Interviewer: This site asks a binder to cover exposed hydrophobic side chains while accommodating the acidic and basic groups beside them. It lies on a mostly helical surface of an HdeA/HdeB family protein from Asticcacaulis, and the binder is an 85-residue minibinder.

The target sequence is: MFGRLVMGMMLVAGAAQAQTAVPPAPVPQSSKQELEEFAKGCAAVYLMAADTAKGDDLSQAMVRGASTVDYYRQSTGLTAEQVNQAITDMRDRLTERLARNPQPSLKELRANCDAAFSRAGG

The starting design is: NKKEDIKIFEKMAPEDLKLAIKTIIEMLKKALKKVMKKKPSEEYEKMKKFVEFVEKNVEKMSKKELVEALMILIEIFQILKEIED

Structure prediction before any mutation:
């Protein structure tokens, strides 16, 4: 159910590839695999955003990040350890990519993740 | 909105709640180190002890306890982030 709050989740094509993290326009008929790659990317983005977020924005990042991780684990069937490793690897790749090329910014990447939650109605 | 957050967490598997808790604890330790370096206080020591208590016990907590702990840890994180500048 928690993953269903990300209804209409956009494919974050670059999340799995880091270097192509600029999200395309949303497509409502994304495949399961595309939604899983988007979720992995968003989980990493929320974790990174929490480093600089404050107040309600911080709480939102933590809650949405946790929700996204839950969706990713349930959808993929991976163990918690495997999920943690996948998200950590994605975070490391995004960190390296942003250091080399700051566009799209972490804020822009997060905005696409947040948009998916807004379409789910909260 | 605490009620909405609780509903989200109550639908999560215990494994994912534990993962979220372990993740925020790592962030809290870093934040606590920063604020205590700037100005030690009894309140920060209490926060540190709570974080350590959860870390020690997370694997044997019930789902209800995991949700409650996660909510408190997020609140502590919000407080610390406002202080650390």
């Amino acid at each position: 159910m928690f993953g269903r709050l990300v209804m209409g989740m956009m494919l974050v094509a670059g999340a799995a590839q880091a270097q192509t993290a600029v999200p395309p326009a949303p497509v409502p008929q994304s495949s399961k695999q595309e939604l899983e790659e988007f979720a992995k990317g968003c989980a990493a983005v929320y974790l990174m955003a929490a480093d600089t977020a404050k107040g309600d924005d911080l709480s939102q990042a933590m809650v949405r990040g946790a929700s996204t991780v839950d969706y990713y684990r349930q959808s993929t069937g991976l163990t918690a350890e495997q999920v943690n490793q996948a998200i950590t690897d994605m975070r490391d790749r995004l960190t390296e990519r942003l250091a080399r090329n700051p566009q799209p910014s972490l804020k822009e990447l997060r905005a696409n993740c947040d948009a998916a939650f807004s379409r789910a109605g909260g | 909105n605490k009620k909405e957050d609780i509903k989200i967490f109550e639908k999560m598997a215990p494994e994912d709640l534990k993962l979220a808790i372990k993740t925020i604890i790592e962030m809290l330790k870093k934040a606590l180190k920063k604020v205590m370096k700037k100005k030690p206080s009894e309140e920060y020591e209490k926060m540190k002890k709570f974080v350590e208590f959860v870390e020690k016990n997370v694997e044997k907590m019930s789902k209800k306890e995991l949700v409650e702990a996660l909510m408190i840890l997020i609140e502590i994180f919000q407080i610390l982030k406002e202080i650390e500048d």

Designer: Every structure and outcome here is a computational prediction, with no assay behind it. Each round mutates the template, meaning the best binder design so far.

Interviewer: We begin with M27I in binder helix 2, where methionine rests against target L47, A50 and M62. Does the variant retain, exceed or fall short of the template's predicted binding?

Designer: It falls far short, so M27 stays. No reliable bound arrangement emerges. Possibly the shorter, branched isoleucine cannot reach where flexible methionine does.

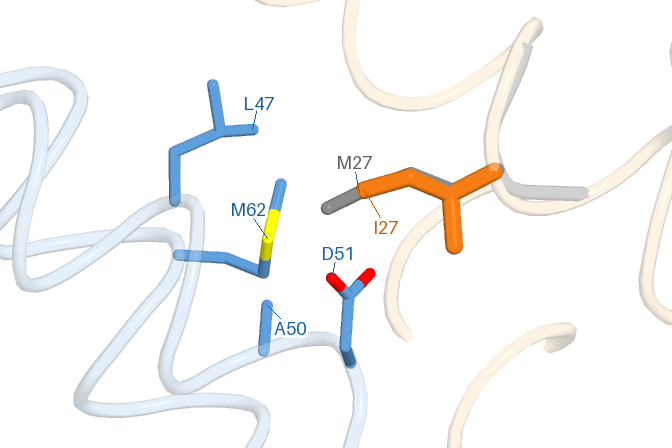
M27I is overlaid on the earlier design's pose, with the old side chain gray, the new one orange, and target L47, A50, D51 and M62 blue. Here and below, any dashes link polar atoms that lie close in one sampled model; the text goes by what most predictions agree on, which may be fewer bonds.

Interviewer: A13, in the binder loop after helix 1, makes a backbone hydrogen bond to target D70. Is A13D a stronger or weaker binder?

Designer: Far stronger in the prediction, and it becomes the template. Aspartate keeps that bond and adds a salt bridge to target R73, which probably explains the gain.

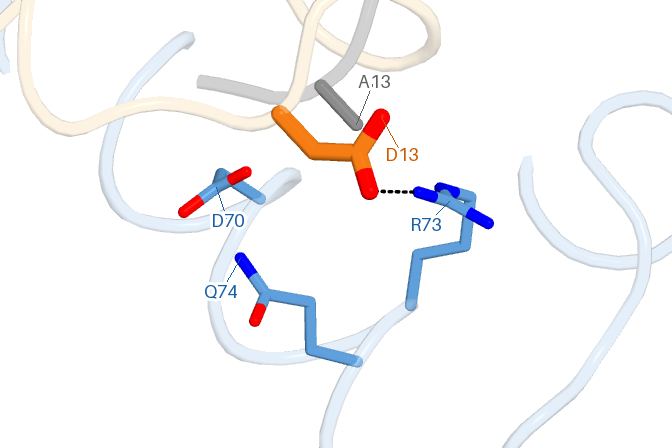
A13D is shown with target D70, R73 and Q74.

Interviewer: In binder helix 1, D5 hydrogen-bonds to target S59 and touches V63. Is D5H an upgrade?

Designer: More of a predicted sidegrade, so it is not kept. Histidine lies against both residues without the hydrogen bond, while binder K81 gains a bond to the target's A50 backbone. These changes may cancel out.

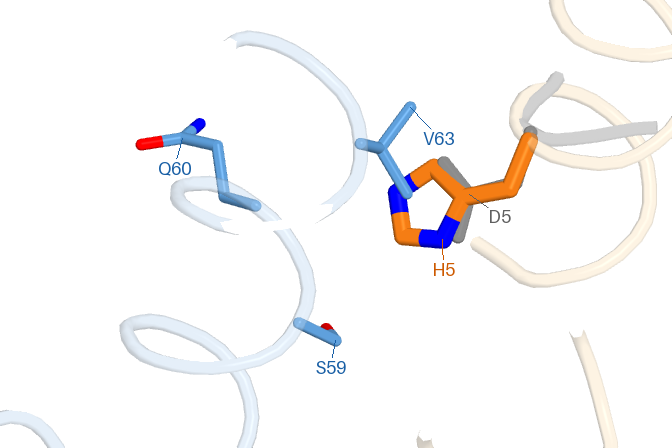
D5H appears beside target S59, Q60 and V63.

Interviewer: Next is D16S+M61F+E75S. Binder D16, in helix 2, forms a salt bridge with target R73 but sits near target D70. The binder's loop residue M61 and helix 4 residue E75 make no lasting contact. Is binding worse or better?

Designer: Better, as modelled, and all three mutations enter the template. S16 hydrogen-bonds to target D70 and R73, while F61 and S75 stay off the interface. Relief of repulsion between the two aspartates is plausible, though no variant isolates D16S.

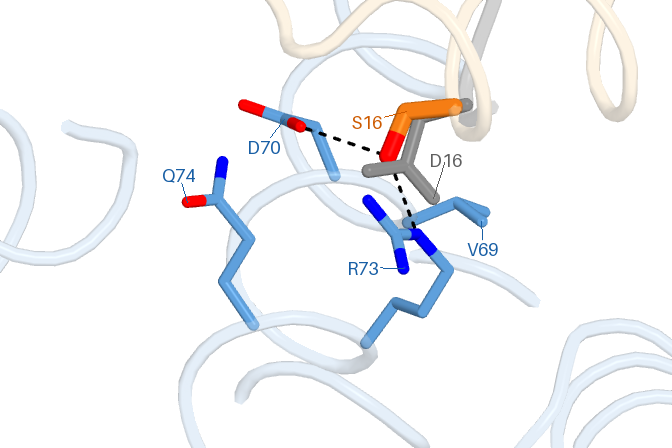
D16S is drawn with target V69, D70, R73 and Q74.

Interviewer: L70Y+I74V+F77L changes binder helix 4. L70 has no stable contact, I74 meets target S59 and M62, and F77 meets target L58 and M62. What's the binding verdict?

Designer: Indifferent: no real change is predicted, and the template stands. Binder Y70 hydrogen-bonds to the target's M62 backbone, V74 loses M62, and L77 keeps both partners. Binder T23 also loses target L47. A gain may be offsetting a loss.

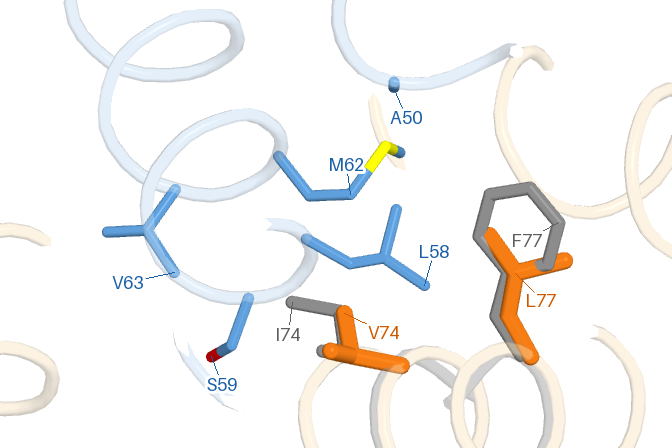
F77L and I74V are shown against target A50, L58, S59, M62 and V63.

Interviewer: I74V+K81H pairs that same valine with another helix 4 mutation. Binder K81 hydrogen-bonds to the target's D51 backbone and leans on L58. Summarise the binding consequence.

Designer: Greatly reduced predicted binding, so neither is kept. V74 again loses target M62. H81 bonds to the target's A50 and A53 backbones and touches D51, T52 and L58, but binder Q78 and E82 lose their packing against target G55 and K54. The ring may unsettle this edge, although either mutation could contribute.

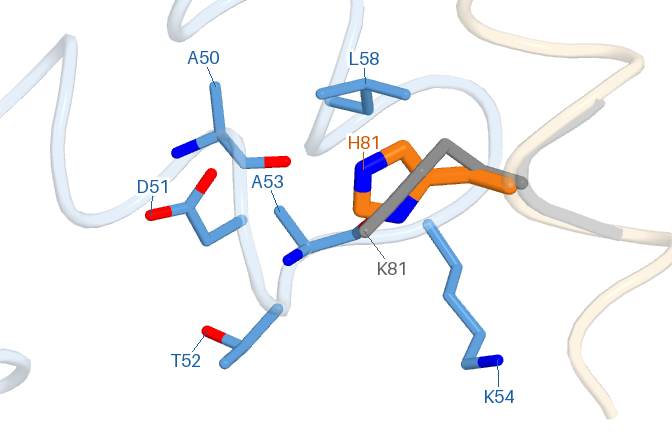
K81H appears among target A50, D51, T52, A53, K54 and L58.

Interviewer: In I24A+Q78V, binder I24 in helix 2 starts against target M62. Q78 in helix 4 bonds to the target's G55 backbone and touches G55 and L58. Does the variant retain, exceed or fall short of the template's binding?

Designer: It is predicted to retain it, and the template is unchanged. A24 only grazes target M62, and binder T23 loses target L47. V78 gives up the hydrogen bond but contacts target G55, L58 and S59. Either both positions are tolerant or the effects balance.

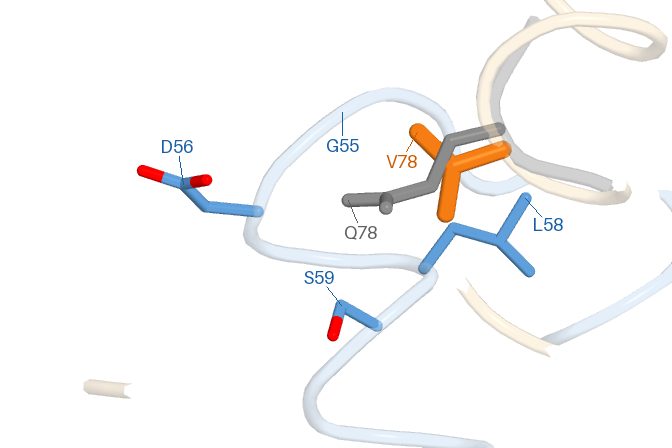
Q78V is drawn beside target G55, D56, L58 and S59.

Interviewer: D5H+F9V+K81V replaces binder D5 and F9, both on target V63 from helix 1, and K81, with its bond to target D51. Is this a stronger or weaker binder?

Designer: Weaker, by prediction, and it is set aside. H5 touches target S59, Q60 and V63, V9 still reaches V63, and V81 keeps only target L58. Contacts elsewhere shift both ways. Losing the aromatic ring or lysine's hydrogen bond could be responsible, since D5H alone is neutral on an earlier template.

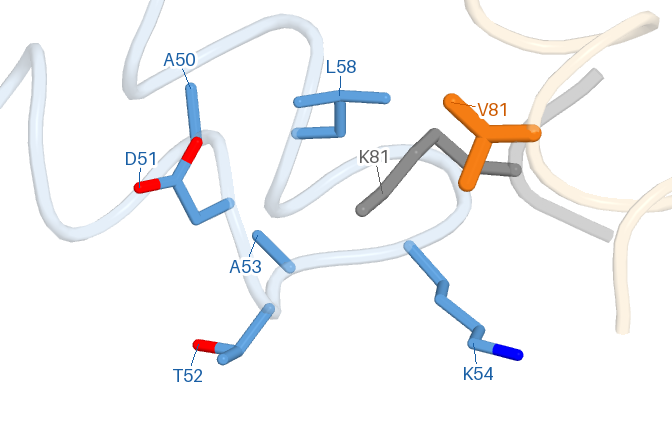
K81V is shown near target A50, D51, K54 and L58.

Interviewer: D5Q+D13R alters the binder's hydrogen bond partner for target S59 and the loop aspartate that engages target D70 and R73. Is it an upgrade?

Designer: No, a large predicted downgrade, so both aspartates stay. Q5 preserves its contacts. R13 touches target Q74 but loses both earlier interactions and puts positive charge beside target R73, which also loses its bond to binder S16. Charge reversal is the likelier cause.

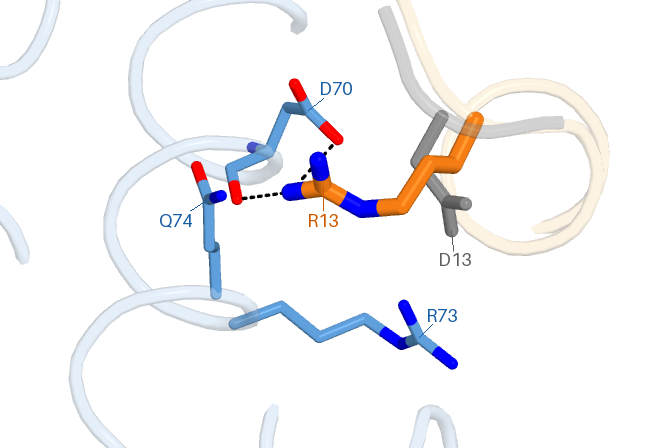
D13R appears with target D70, R73 and Q74.

Interviewer: Now K11R+M27I+E82Q. In this template, K11 in helix 1 has no persistent contact, M27 touches target M62, and E82 in helix 4 touches target K54. Is binding worse or better?

Designer: Much worse, as computed, and the template holds. None of the new residues keeps steady contact with the target. That fits the earlier M27I result, though the other mutations may add to the loss.

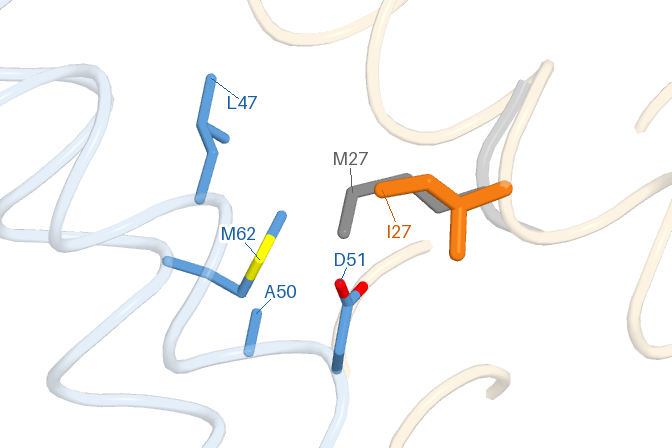
M27I is drawn with target L47, A50, D51 and M62.

Interviewer: I8Y+K11R+L19R combines that K11 mutation with changes to binder I8, in helix 1 against target V63, and L19, in helix 2 against target V69, A80 and V83. What's the verdict?

Designer: Unfavorable: far weaker binding is expected, and nothing carries forward. The binder cannot be placed with confidence, so new contacts are unknown. Charged arginine on a hydrophobic patch is one suspect, and crowding by tyrosine another.

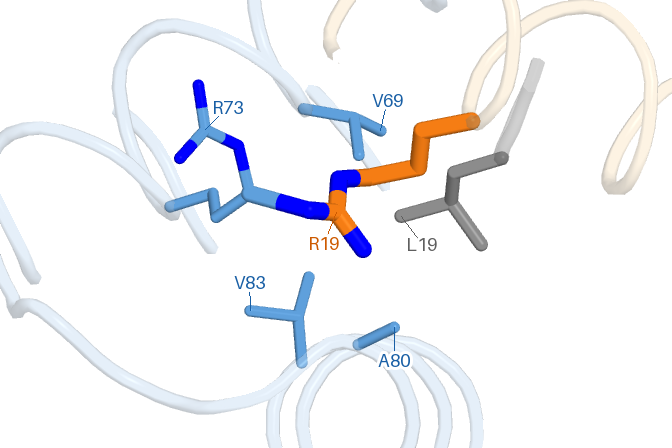
L19R is shown beside target V69, R73, A80 and V83.

Interviewer: I74V now comes alone, shortening the binder side chain that spans target S59 and M62. Summarise the consequence.

Designer: Reduced predicted binding, so I74 stays. Valine keeps target S59 but loses M62, as in both earlier combinations. Isoleucine's extra carbon seems to supply useful reach, and L70Y or F77L presumably compensates in the neutral triple.

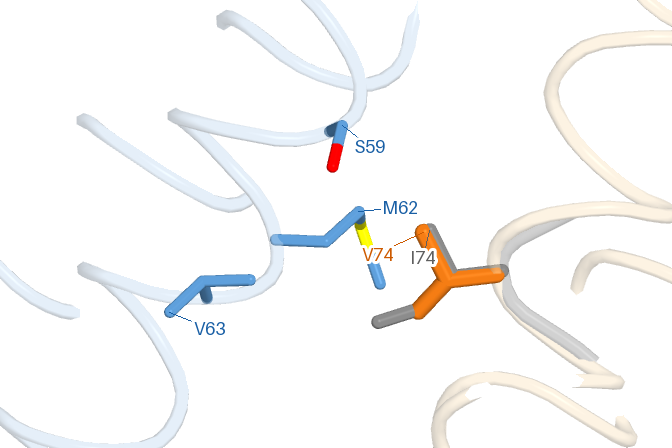
I74V appears against target S59, M62 and V63.

Interviewer: With F9R+E15G, binder F9 starts on target V63, while E15 in helix 2 just brushes target R73. Is the variant stronger or weaker?

Designer: Far weaker in the prediction, and it is dropped. There is no trustworthy complex to inspect. Arginine may suit the nonpolar surface poorly, and glycine may loosen the helix, but their effects cannot be separated.

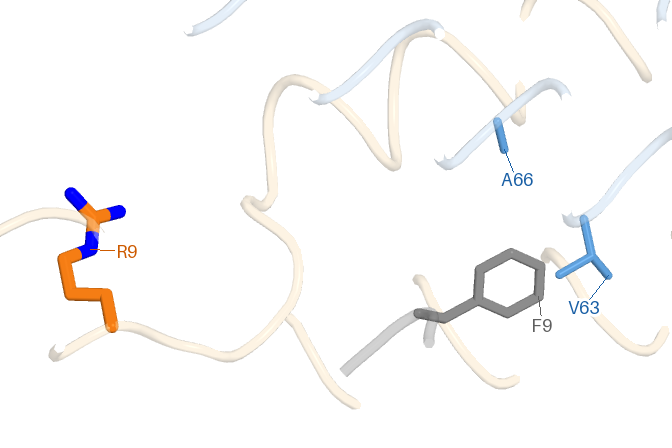
F9R is overlaid on the earlier design's pose near target V63 and A66.

Interviewer: D5E+E15F+L19F enlarges three binder residues: D5 at target S59 and V63, E15 near target R73, and L19 on target V69, A80 and V83. Is it an upgrade?

Designer: No, a steep predicted downgrade, leaving the template as it is. The binding arrangement is too uncertain for contacts to explain it. Both variants replacing binder L19 fare badly, hinting that leucine fits that patch, but each carries other mutations.

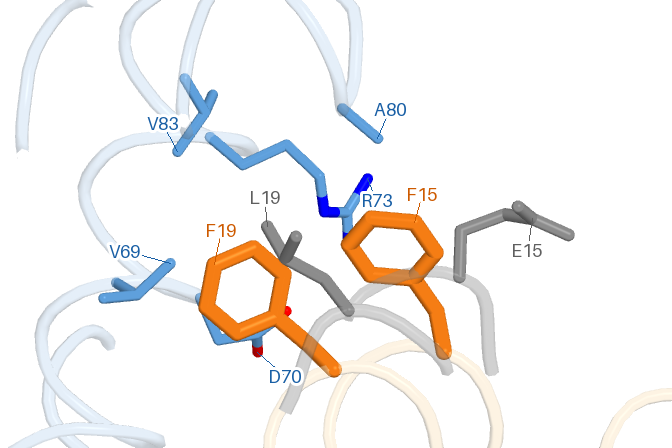
L19F and E15F are drawn with target V69, D70, R73, A80 and V83.

Interviewer: D5H+L70Y joins two mutations seen before. Binder D5 still bonds to target S59 and touches V63, and binder L70 has no regular partner. Is binding worse or better?

Designer: Better, as modelled, and this becomes the template. H5 rests on target S59 and V63. Y70 hydrogen-bonds to the target's M62 backbone and lies against M62 and A66. Elsewhere, binder E4 gains a salt bridge to target R64, binder I8 reaches target S67, and binder K81 bonds to the target's A50 backbone. Tyrosine offers both a ring for packing and a hydroxyl for bonding, making it a plausible contributor, but it never appears alone.

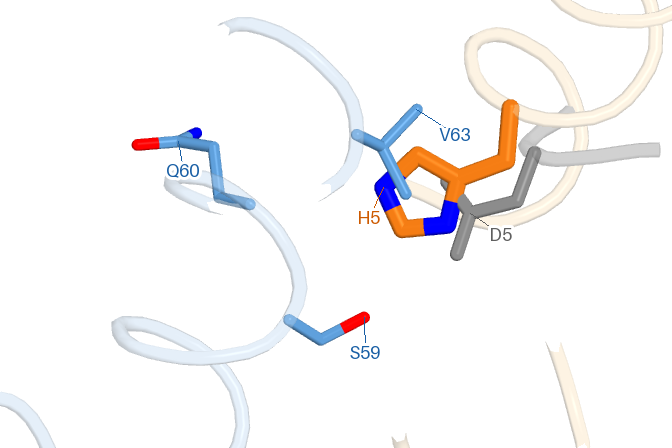
D5H is shown with target S59, Q60 and V63.

Interviewer: E4Y+M12S replaces binder E4, the helix 1 partner of target R64, and loop residue M12, which covers target A66 and D70. Does it retain, exceed or fall short of the template's binding?

Designer: It is predicted to fall far short and is not adopted. No dependable placement emerges. Losing the salt bridge, methionine's nonpolar bulk or both could account for that.

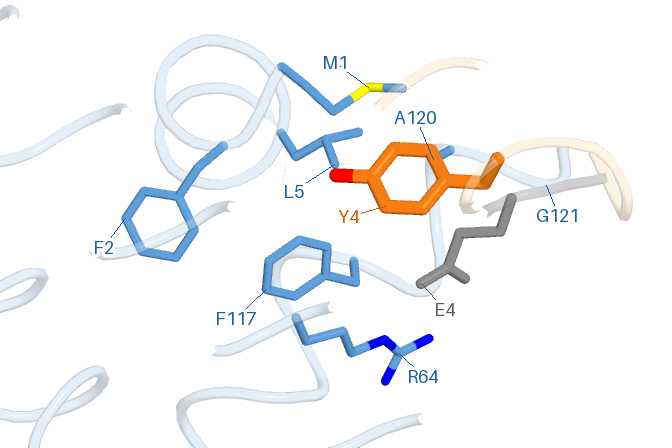
E4Y is overlaid on the earlier design's pose among target residues including M1, R64 and F117.

Interviewer: Which design comes out best overall?

Designer: The one carrying D5H+A13D+D16S+M61F+L70Y+E75S. It is predicted to bind far better than the start, with a confidently modelled interface.

Its sequence is: NKKEHIKIFEKMDPESLKLAIKTIIEMLKKALKKVMKKKPSEEYEKMKKFVEFVEKNVEKFSKKELVEAYMILISIFQILKEIED

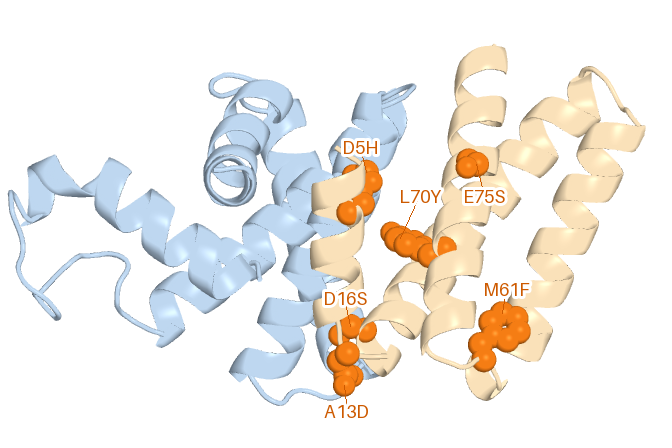
The whole final complex shows the target in pale blue and the binder in pale orange, with side chains that differ from the start as orange spheres.

Interviewer: So what does this target want from a binder?

Designer: The predictions favor nonpolar side chains with enough reach around target M62. Binder M27 and I74 have the clearest support, and F77 and Y70 pack alongside them, with Y70 also bonding to the target backbone. Binder H5, I8 and F9 cover target V63, binder M12 covers target A66, and binder L19 meets target A80 and V83. Their individual importance is less certain.

At the charged edge, the predictions favor aspartate at binder position 13 to pair with target R73, and probably a small, neutral hydrogen-bonding residue at 16 beside target D70. The best design also pairs binder E4 with target R64 and uses binder K81 to bond to the target's A50 and D51 backbones. Binder positions 24 and 78 appear more forgiving.

They argue against shortening binder M27 or I74. More tentatively, since these mutations come in combinations, they disfavor positive charge facing target R73, arginine on the hydrophobic patches, and replacing binder E4, M12, L19 or K81.